Scientist: The target is a phage head-tail adapter protein from Bacillota, and the binder is a nanobody.

Target: MPFINANGYHNKSVAYSIWHMFCIEDIVVHTLILGDEQVFFAENFKQKIGSPIITTGNELVKNEIRDFSNTLDISALYEYCTAVKTSIDKLLSELEYSDLKRKIAPESRQNLIESGCVSTDENAVWLVDYWCGKDVKGLIKMPFSRHLIMHTDASIRIKNKFR

Starting nanobody: QVQLVESGGGSVQPGESLRLSCQASGRAVSEMLMAWYRQAPGKQRELVARIYRGGDTVYGDSAWGRFTISRDNTRNTVYLQMTSLNVEDTAVYYCNGTDGKYSINGRPEKYWGRGTQVTVSS

Backbone model:
């Protein structure tokens, strides 16, 4: 809420950025790593947030980003972020060294395509090869996941799992 | 044990409509990601429609605009309403359920029905 109410145009960009970051983490953790349903769909967050899309939003430009940000229920967005964070924390607590080397299987790539969450637009479609070319370690180390690792207590626990 | 049983297939003429049903037992359809796939002779199995646990839907390219997936939790059944059928829709249609688990320690369980034949011919 504070980000949306602080300053007009900038707050709208922040809402999109928050949504974009967490939906990507949801996709990476659930569709690609675990092979299960994203929190977004399983807990009905599309309806709760009022998102007109299910994609990462990479296809959105300029005024579309602003209009999208203005559509979102910010309280529901924070609930979604909390739910995604909870599922990521659970994954990180369960990870073993042998899990980090696991490559993304062709089945997981197909699940990503079938999810509808990556637009065929040229600004988005490259994500399929980019993510699916990584192993679990590479997906966890992506910039979008770093804010979950950098907290003092959580970062120490996660660092020990990666050793 | 989870079982999925499809019904409602048959032979129809181009332009006609058909409704497929997938009756689940052993697990609620509301607790699974449910989908319809199809496989035509000599082709790869392809997604037709998907319904997520929260009710959101996704359609494959061949189904978009003509088919509707829906779910009836009280009957524990998922439907595929097909309209404007053409000969290219001839295939075996399979119901699929994926049991979602949030754990690295295992893989989600996938359940498949035996399929129901849809034939579109003049």
């Amino acid at each position: 809420m504070p980000f949306i109410n602080a300053n007009g145009y900038h707050n709208k960009s922040v809402a999109y950025s928050i949504w974009h970051m967490f939906c990507i983490e949801d996709i990476v953790v659930h569709t690609l790593i675990l092979g299960d349903e994203q929190v977004f769909f399983a807990e009905n967050f599309k309806q709760k947030i009022g998102s007109p899309i299910i994609t990462t939003g990479n296809e959105l430009v300029k005024n579309e980003i602003r209009d999208f940000s203005n559509t979102l229920d910010i309280s529901a967005l924070y609930e979604y972020c909390t739910a995604v964070k909870t599922s990521i924390d659970k994954l990180l607590s369960e990870l073993e060294y042998s899990d980090l080397k696991r490559k993304i299987a062709p089945e997981s790539r197909q699940n990503l395509i079938e999810s509808g969450c990556v637009s065929t637009d040229e600004n988005a479609v490259w994500l399929v090869d980019y993510w699916c070319g990584k192993d679990v370690k590479g997906l966890i180390k992506m910039p979008f996941s770093r804010h979950l690792i950098m907290h003092t207590d959580a970062s120490i626990r996660i660092k020990n799992k990666f050793r | 044990q989870v079982q999925l049983v499809e019904s409602g297939g048959g032979s129809v003429q181009p332009g006609e409509s058909l409704r497929l049903s997938c009756q689940a037992s052993g697990r609620a359809v509301s607790e699974m990601l449910m989908a319809w796939y199809r496989q035509a002779p000599g082709k790869q199995r392809e997604l037709v429609a998907r319904i997520y646990r929260g009710g959101d839907t996704v359609y494959g390219d061949s189904a978009w605009g003509r088919f509707t997936i829906s779910r009836d939790n009280t009957r524990n059944t998922v439907y595929l309403q097909m309209t404007s059928l053409n000969v290219e829709d001839t295939a075996v249609y399979y119901c699929n359920g994926t049991d979602g688990k949030y754990s690295i320690n295992g893989r989600p369980e996938k359940y498949w029905g035996r399929g129901t034949q849809v034939t579109v011919s003049s």

Numbering runs sequentially along each chain, without an antibody scheme. How does this design sit?

Colleague: All the structures and binding effects here are computed predictions, not measurements. The nanobody's framework residues Y37 and L47 join R50 of CDR2 around target E114. Other CDR2 residues cover target E37, F41 and S115. In CDR3, Y102 rests on target D36, and I104 reaches a patch containing target L34, L91 and L95.

Scientist: What does N105R do in CDR3?

Colleague: Predicted affinity rises, and this variant becomes the running best. Asparagine has no stable partner, whereas the longer, positive arginine forms salt bridges with target E96 and D99, which probably explains the gain.

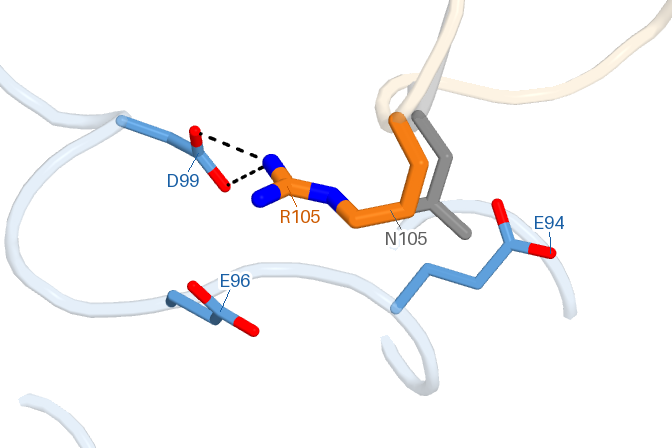
N105R beside target E94, E96 and D99, with the old side chain gray, the new one orange and target residues blue. The close-ups each come from a single predicted structure, whose polar contacts are dashed; some don't hold up in repeat predictions, and the text doesn't count them.

Scientist: And R50S/I104M?

Colleague: It ranks worse than the running best. Serine gives up arginine's salt bridge and packing with target E114. Methionine stays on the leucine patch, trading target E94 for I33. The lost bridge is a plausible cause, though the edits aren't separated.

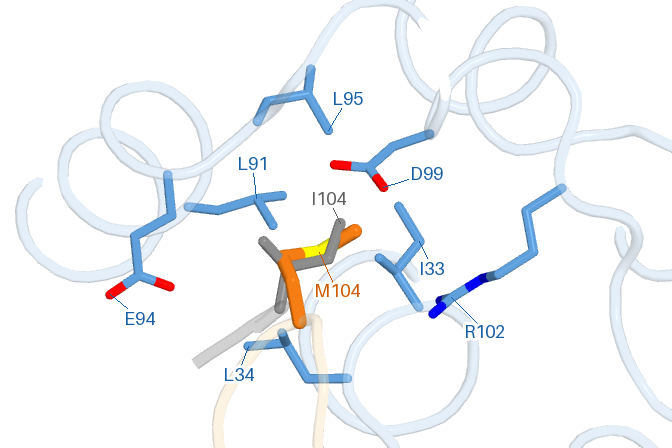
I104M among target I33, L34, L91 and L95.

Scientist: What about Y52H/I104Y, in CDR2 and CDR3?

Colleague: It ranks about the same and isn't kept. Histidine still lies against target F41 but hydrogen-bonds to E37 instead of the S115 backbone. The new tyrosine retains the leucine patch and adds hydrogen bonds to target E94 and R102, with no net benefit for the pair.

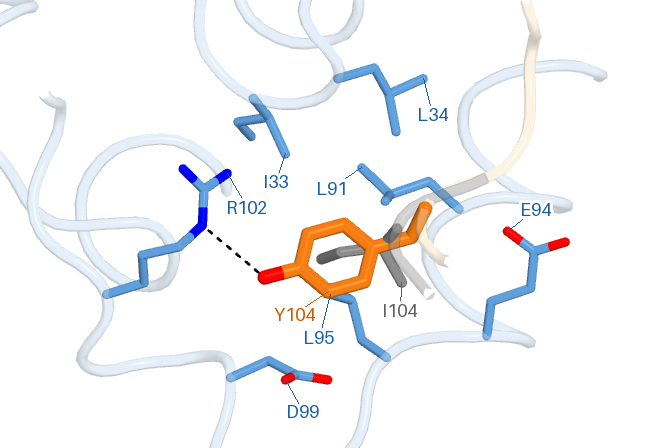
I104Y with target L91, E94, L95 and R102.

Scientist: Suppose the charge at 105 is reversed, with R105D?

Colleague: That is expected to be a much weaker binder. Both salt bridges disappear, leaving a backbone hydrogen bond to target R102. Aspartate is probably unwelcome near the target's acidic E96 and D99.

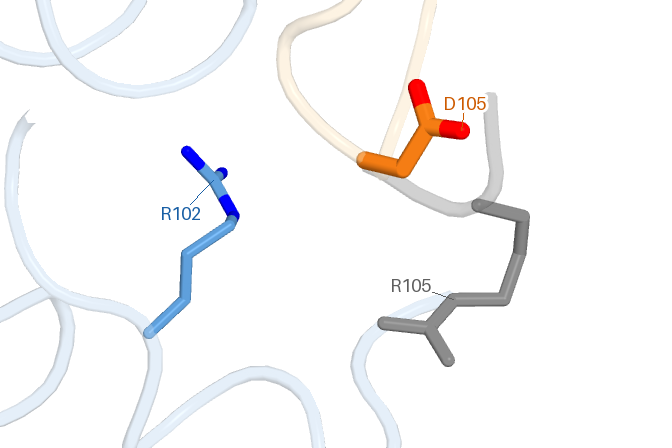
R105D near target R102, with the old binder laid onto the new pose.

Scientist: How does Y102T fare?

Colleague: It scores about level with the running best, which stays. Threonine packs on target D36 as tyrosine does, suggesting the ring is dispensable.

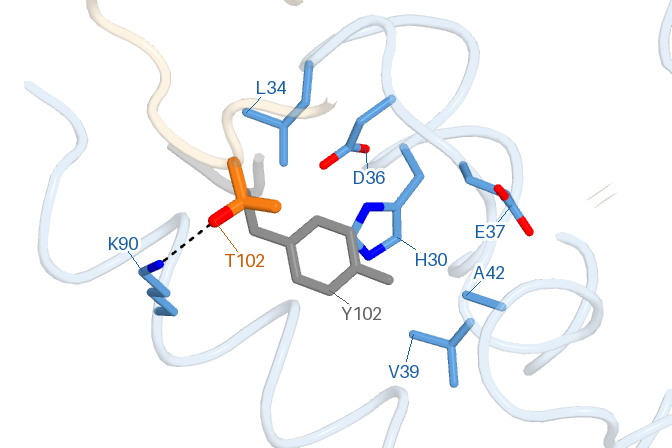
Y102T near target L34, D36 and K90.

Scientist: And L33K/Y52I, spanning CDR1 and CDR2?

Colleague: Predicted affinity falls sharply. Beforehand, binder L33 grazes target E37, while Y52 packs on target E37 and F41 and bonds to the S115 backbone. The variant can't be placed reliably, so its contacts offer no explanation.

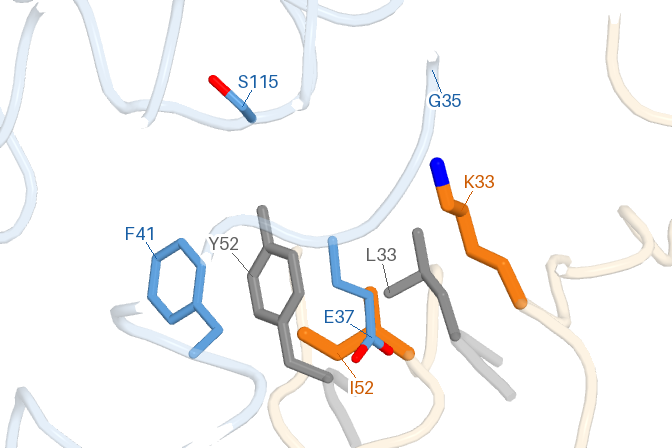
L33K/Y52I with target E37, F41 and S115.

Scientist: What happens with Y52N/D56W, both in CDR2?

Colleague: It ranks far worse. Both original residues lie against target F41, and binder D56 also meets target K46. Shrinking one while enlarging the other may spoil that fit, but the new pose is too uncertain to tell.

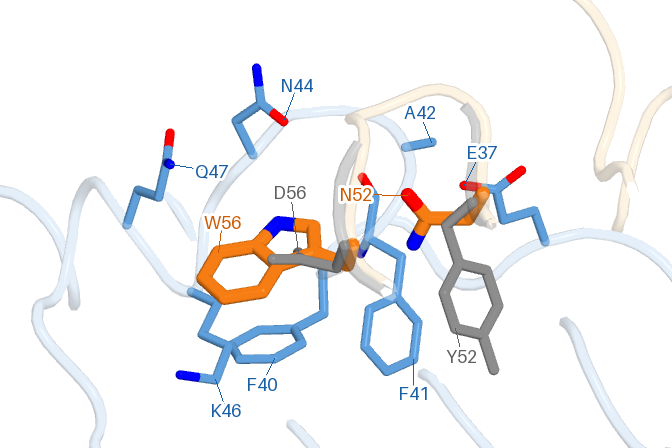
Y52N/D56W laid onto the earlier design's pose, near target E37, F41 and K46.

Scientist: And K101L/G106H in CDR3?

Colleague: It scores far below the running best, with no dependable pose. Binder K101 only brushes target D36, and G106 has no lasting contact, so the old contacts don't explain it. Loop shape might.

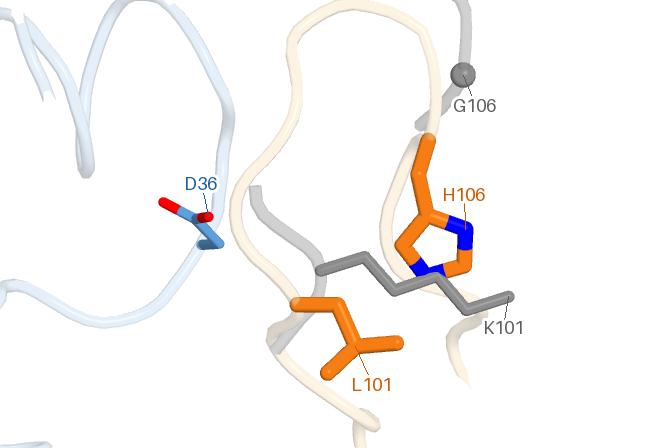
K101L/G106H with target D36.

Scientist: What comes of R50Y/Y102E?

Colleague: Predicted affinity falls a long way. Tyrosine at 50 packs on and hydrogen-bonds to target E114 but cannot form a salt bridge. Glutamate at 102 gains a backbone hydrogen bond to target K90, yet brings negative charge close to D36. Either charge change could hurt.

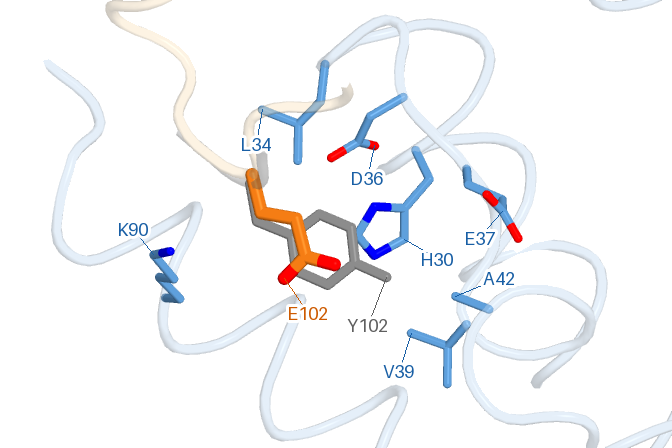
Y102E beside target D36, E37 and K90.

Scientist: How about R53N/Y102L?

Colleague: This is expected to be a much weaker binder. In CDR2, asparagine holds target E37 through hydrogen bonds but loses arginine's salt bridge to it and the packing on target A42. Leucine only skims target D36. Since threonine is tolerated at 102, I suspect the lost charge, though it isn't isolated.

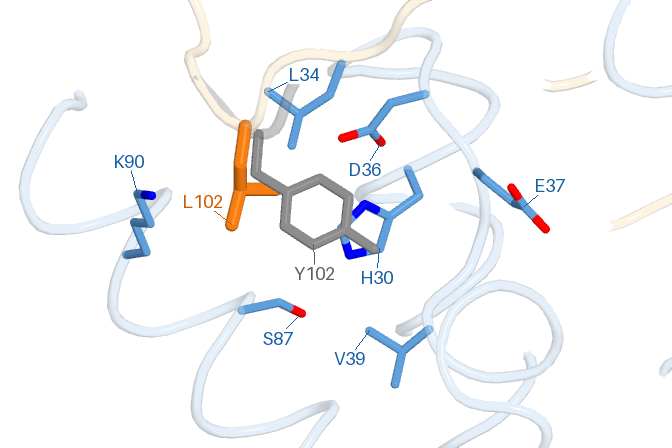
Y102L near target L34, D36 and K90.

Scientist: And Y102G/K110R, both in CDR3?

Colleague: It ranks better, and both edits carry forward. Glycine replaces packing on target D36 with a backbone hydrogen bond. Lysine at 110 hardly reaches target N111, and arginine finds no steady partner. Binder I104 gains a backbone hydrogen bond to target R102 while leaving L34 and E94. The loop may settle differently, but neither edit can take sole credit.

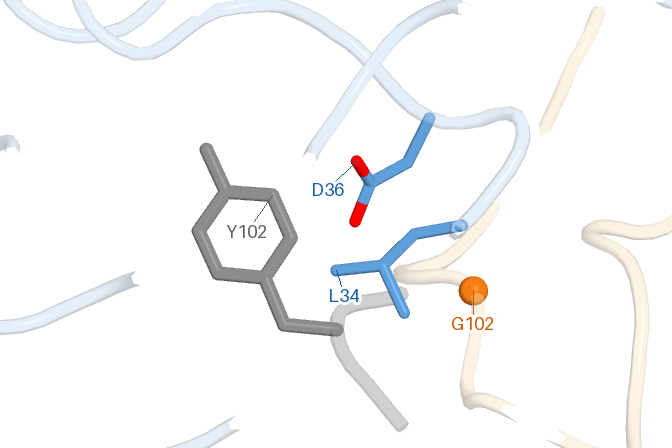
Y102G near target L34 and D36, with the old binder laid onto the new pose.

Scientist: What does V58N do in CDR2?

Colleague: It scores below the new running best. Valine's packing on target S115 gives way to hydrogen bonds with the E114 and S115 backbone. These may not repay the cost of stripping water from asparagine.

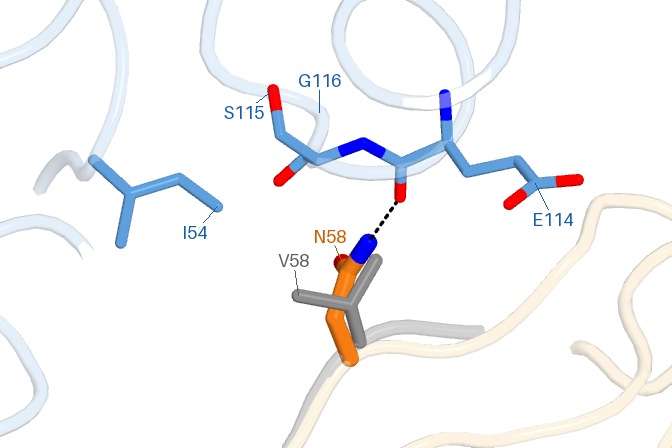
V58N beside target E114, S115 and G116.

Scientist: And the combination R50H/V58N?

Colleague: It also ranks worse. Histidine still touches target E114 but lacks arginine's salt bridge there and its hydrogen bond to target N111. Asparagine again bonds to the E114 backbone. V58N is unfavorable alone, so histidine's share is unclear.

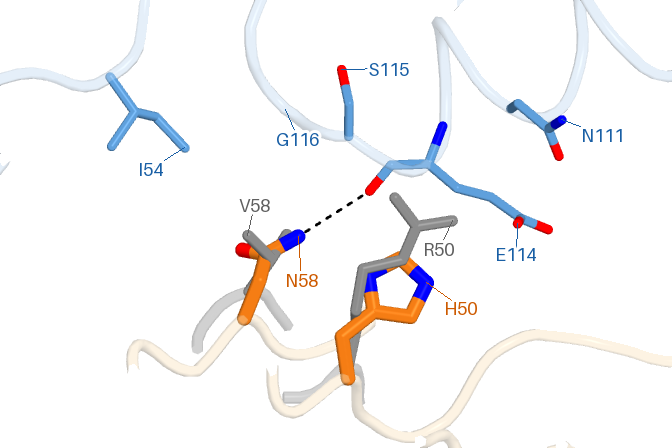
R50H/V58N with target N111, E114 and S115.

Scientist: What about L33F/R107W, in CDR1 and CDR3?

Colleague: Predicted affinity is essentially unchanged, so neither is kept. The old residues only graze target E37 and S108, respectively. Phenylalanine now packs on E37 and tryptophan on target L34 and G35, but the extra contact brings no evident advantage.

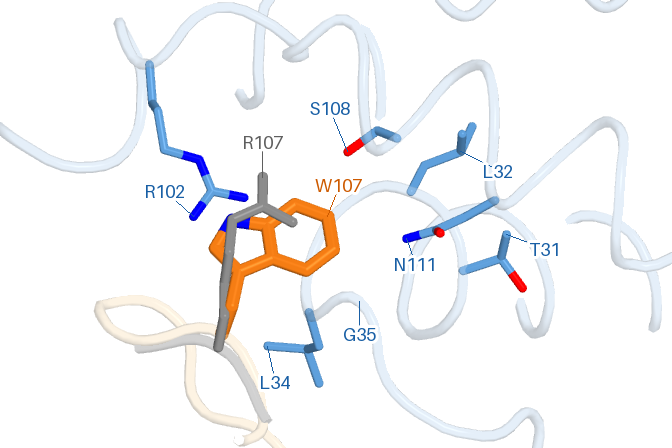
R107W near target L34, G35 and S108.

Scientist: How does Y52K/D56P compare?

Colleague: It is expected to be a stronger binder and becomes the running best. Lysine keeps the contact with target F41 and the bond to the S115 backbone, though it leaves E37. Proline keeps the packing on target F41 and K46 but drops a hydrogen bond to Q47. Binder L33, R53 and V58 gain packing on target E37, A42 and G116, respectively. A stiffer loop or a more positive charge facing this acidic surface could help.

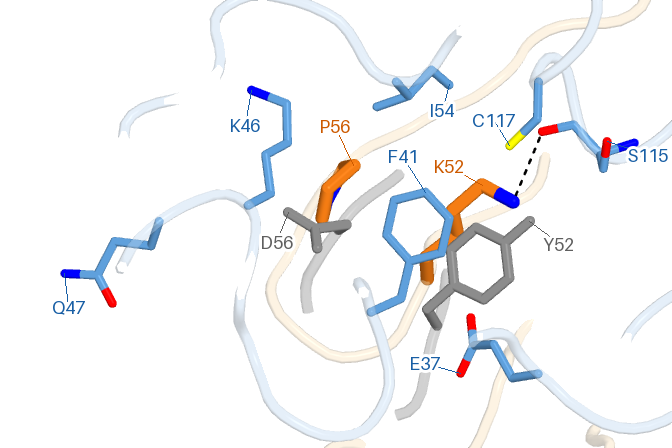
Y52K/D56P with target E37, F41, K46 and S115.

Scientist: And G54E/G100N, in CDR2 and CDR3?

Colleague: It ranks far worse, and no trustworthy pose emerges. Binder G54 lightly touches target F41 and N44, as G100 does D36. Side chains might crowd these spots or distort the loops, but that is conjecture.

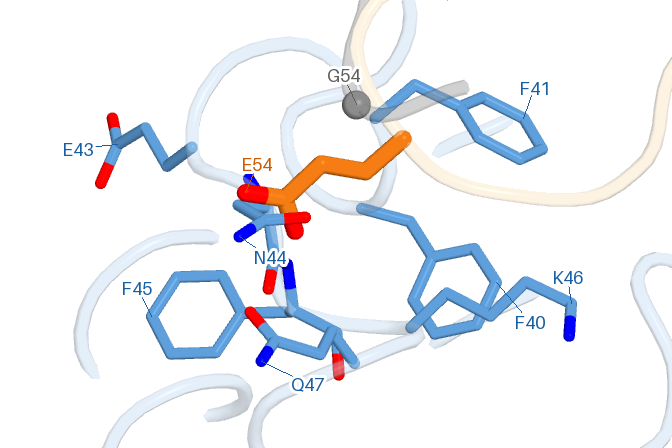
G54E laid onto the earlier design's pose, near target F41, E43 and N44.

Scientist: What does G54S/P56Y give?

Colleague: Predicted affinity falls steeply. Serine hydrogen-bonds to target E37 and packs on F41, while tyrosine adds target I54 to proline's contacts. However, the pose shifts, and binder R50 and K52 lose their hydrogen bonds to target N111 and S115. The local gains may come at the expense of the wider fit.

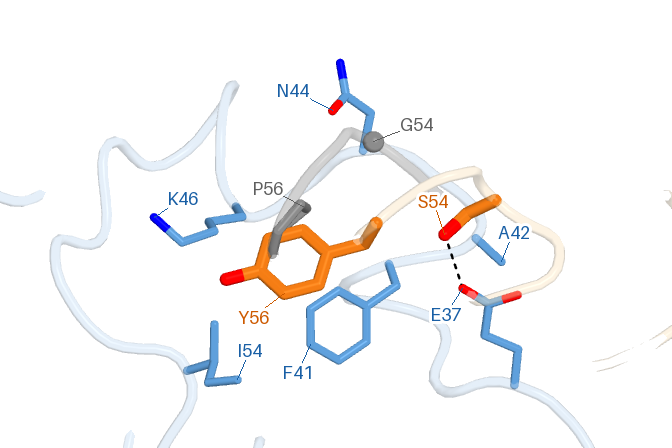
G54S/P56Y among target E37, F41, K46 and I54.

Scientist: Which design is best overall?

Colleague: The one carrying Y52K/D56P/Y102G/N105R/K110R. It ranks far better than the start, and its interface is predicted with confidence.

Final nanobody: QVQLVESGGGSVQPGESLRLSCQASGRAVSEMLMAWYRQAPGKQRELVARIKRGGPTVYGDSAWGRFTISRDNTRNTVYLQMTSLNVEDTAVYYCNGTDGKGSIRGRPERYWGRGTQVTVSS

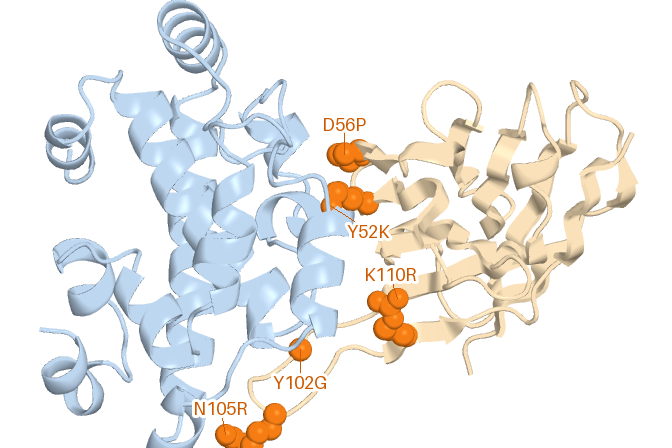
The final complex, with the target pale blue, the binder pale orange and side chains that differ from the start as orange spheres.

Scientist: So what does this target want from a binder?

Colleague: The predictions favor arginines facing its acids: binder R50 at target E114, R53 at E37, and R105 at E96 and D99, with only R105 tested in isolation. They also favor packing, with binder Y37 and L47 against target E114, K52 and P56 against F41, V58 against S115, and a large, mostly nonpolar residue at 104 against L91 and L95. Position 102 can be small, meeting target D36 through a backbone hydrogen bond.

They disfavor aspartate at binder position 105 and asparagine at 58. Paired edits also caution against removing R50 or R53, placing an acid at 102, or replacing the glycines at 54, 100 and 106. Extra contacts alone don't reliably raise predicted affinity.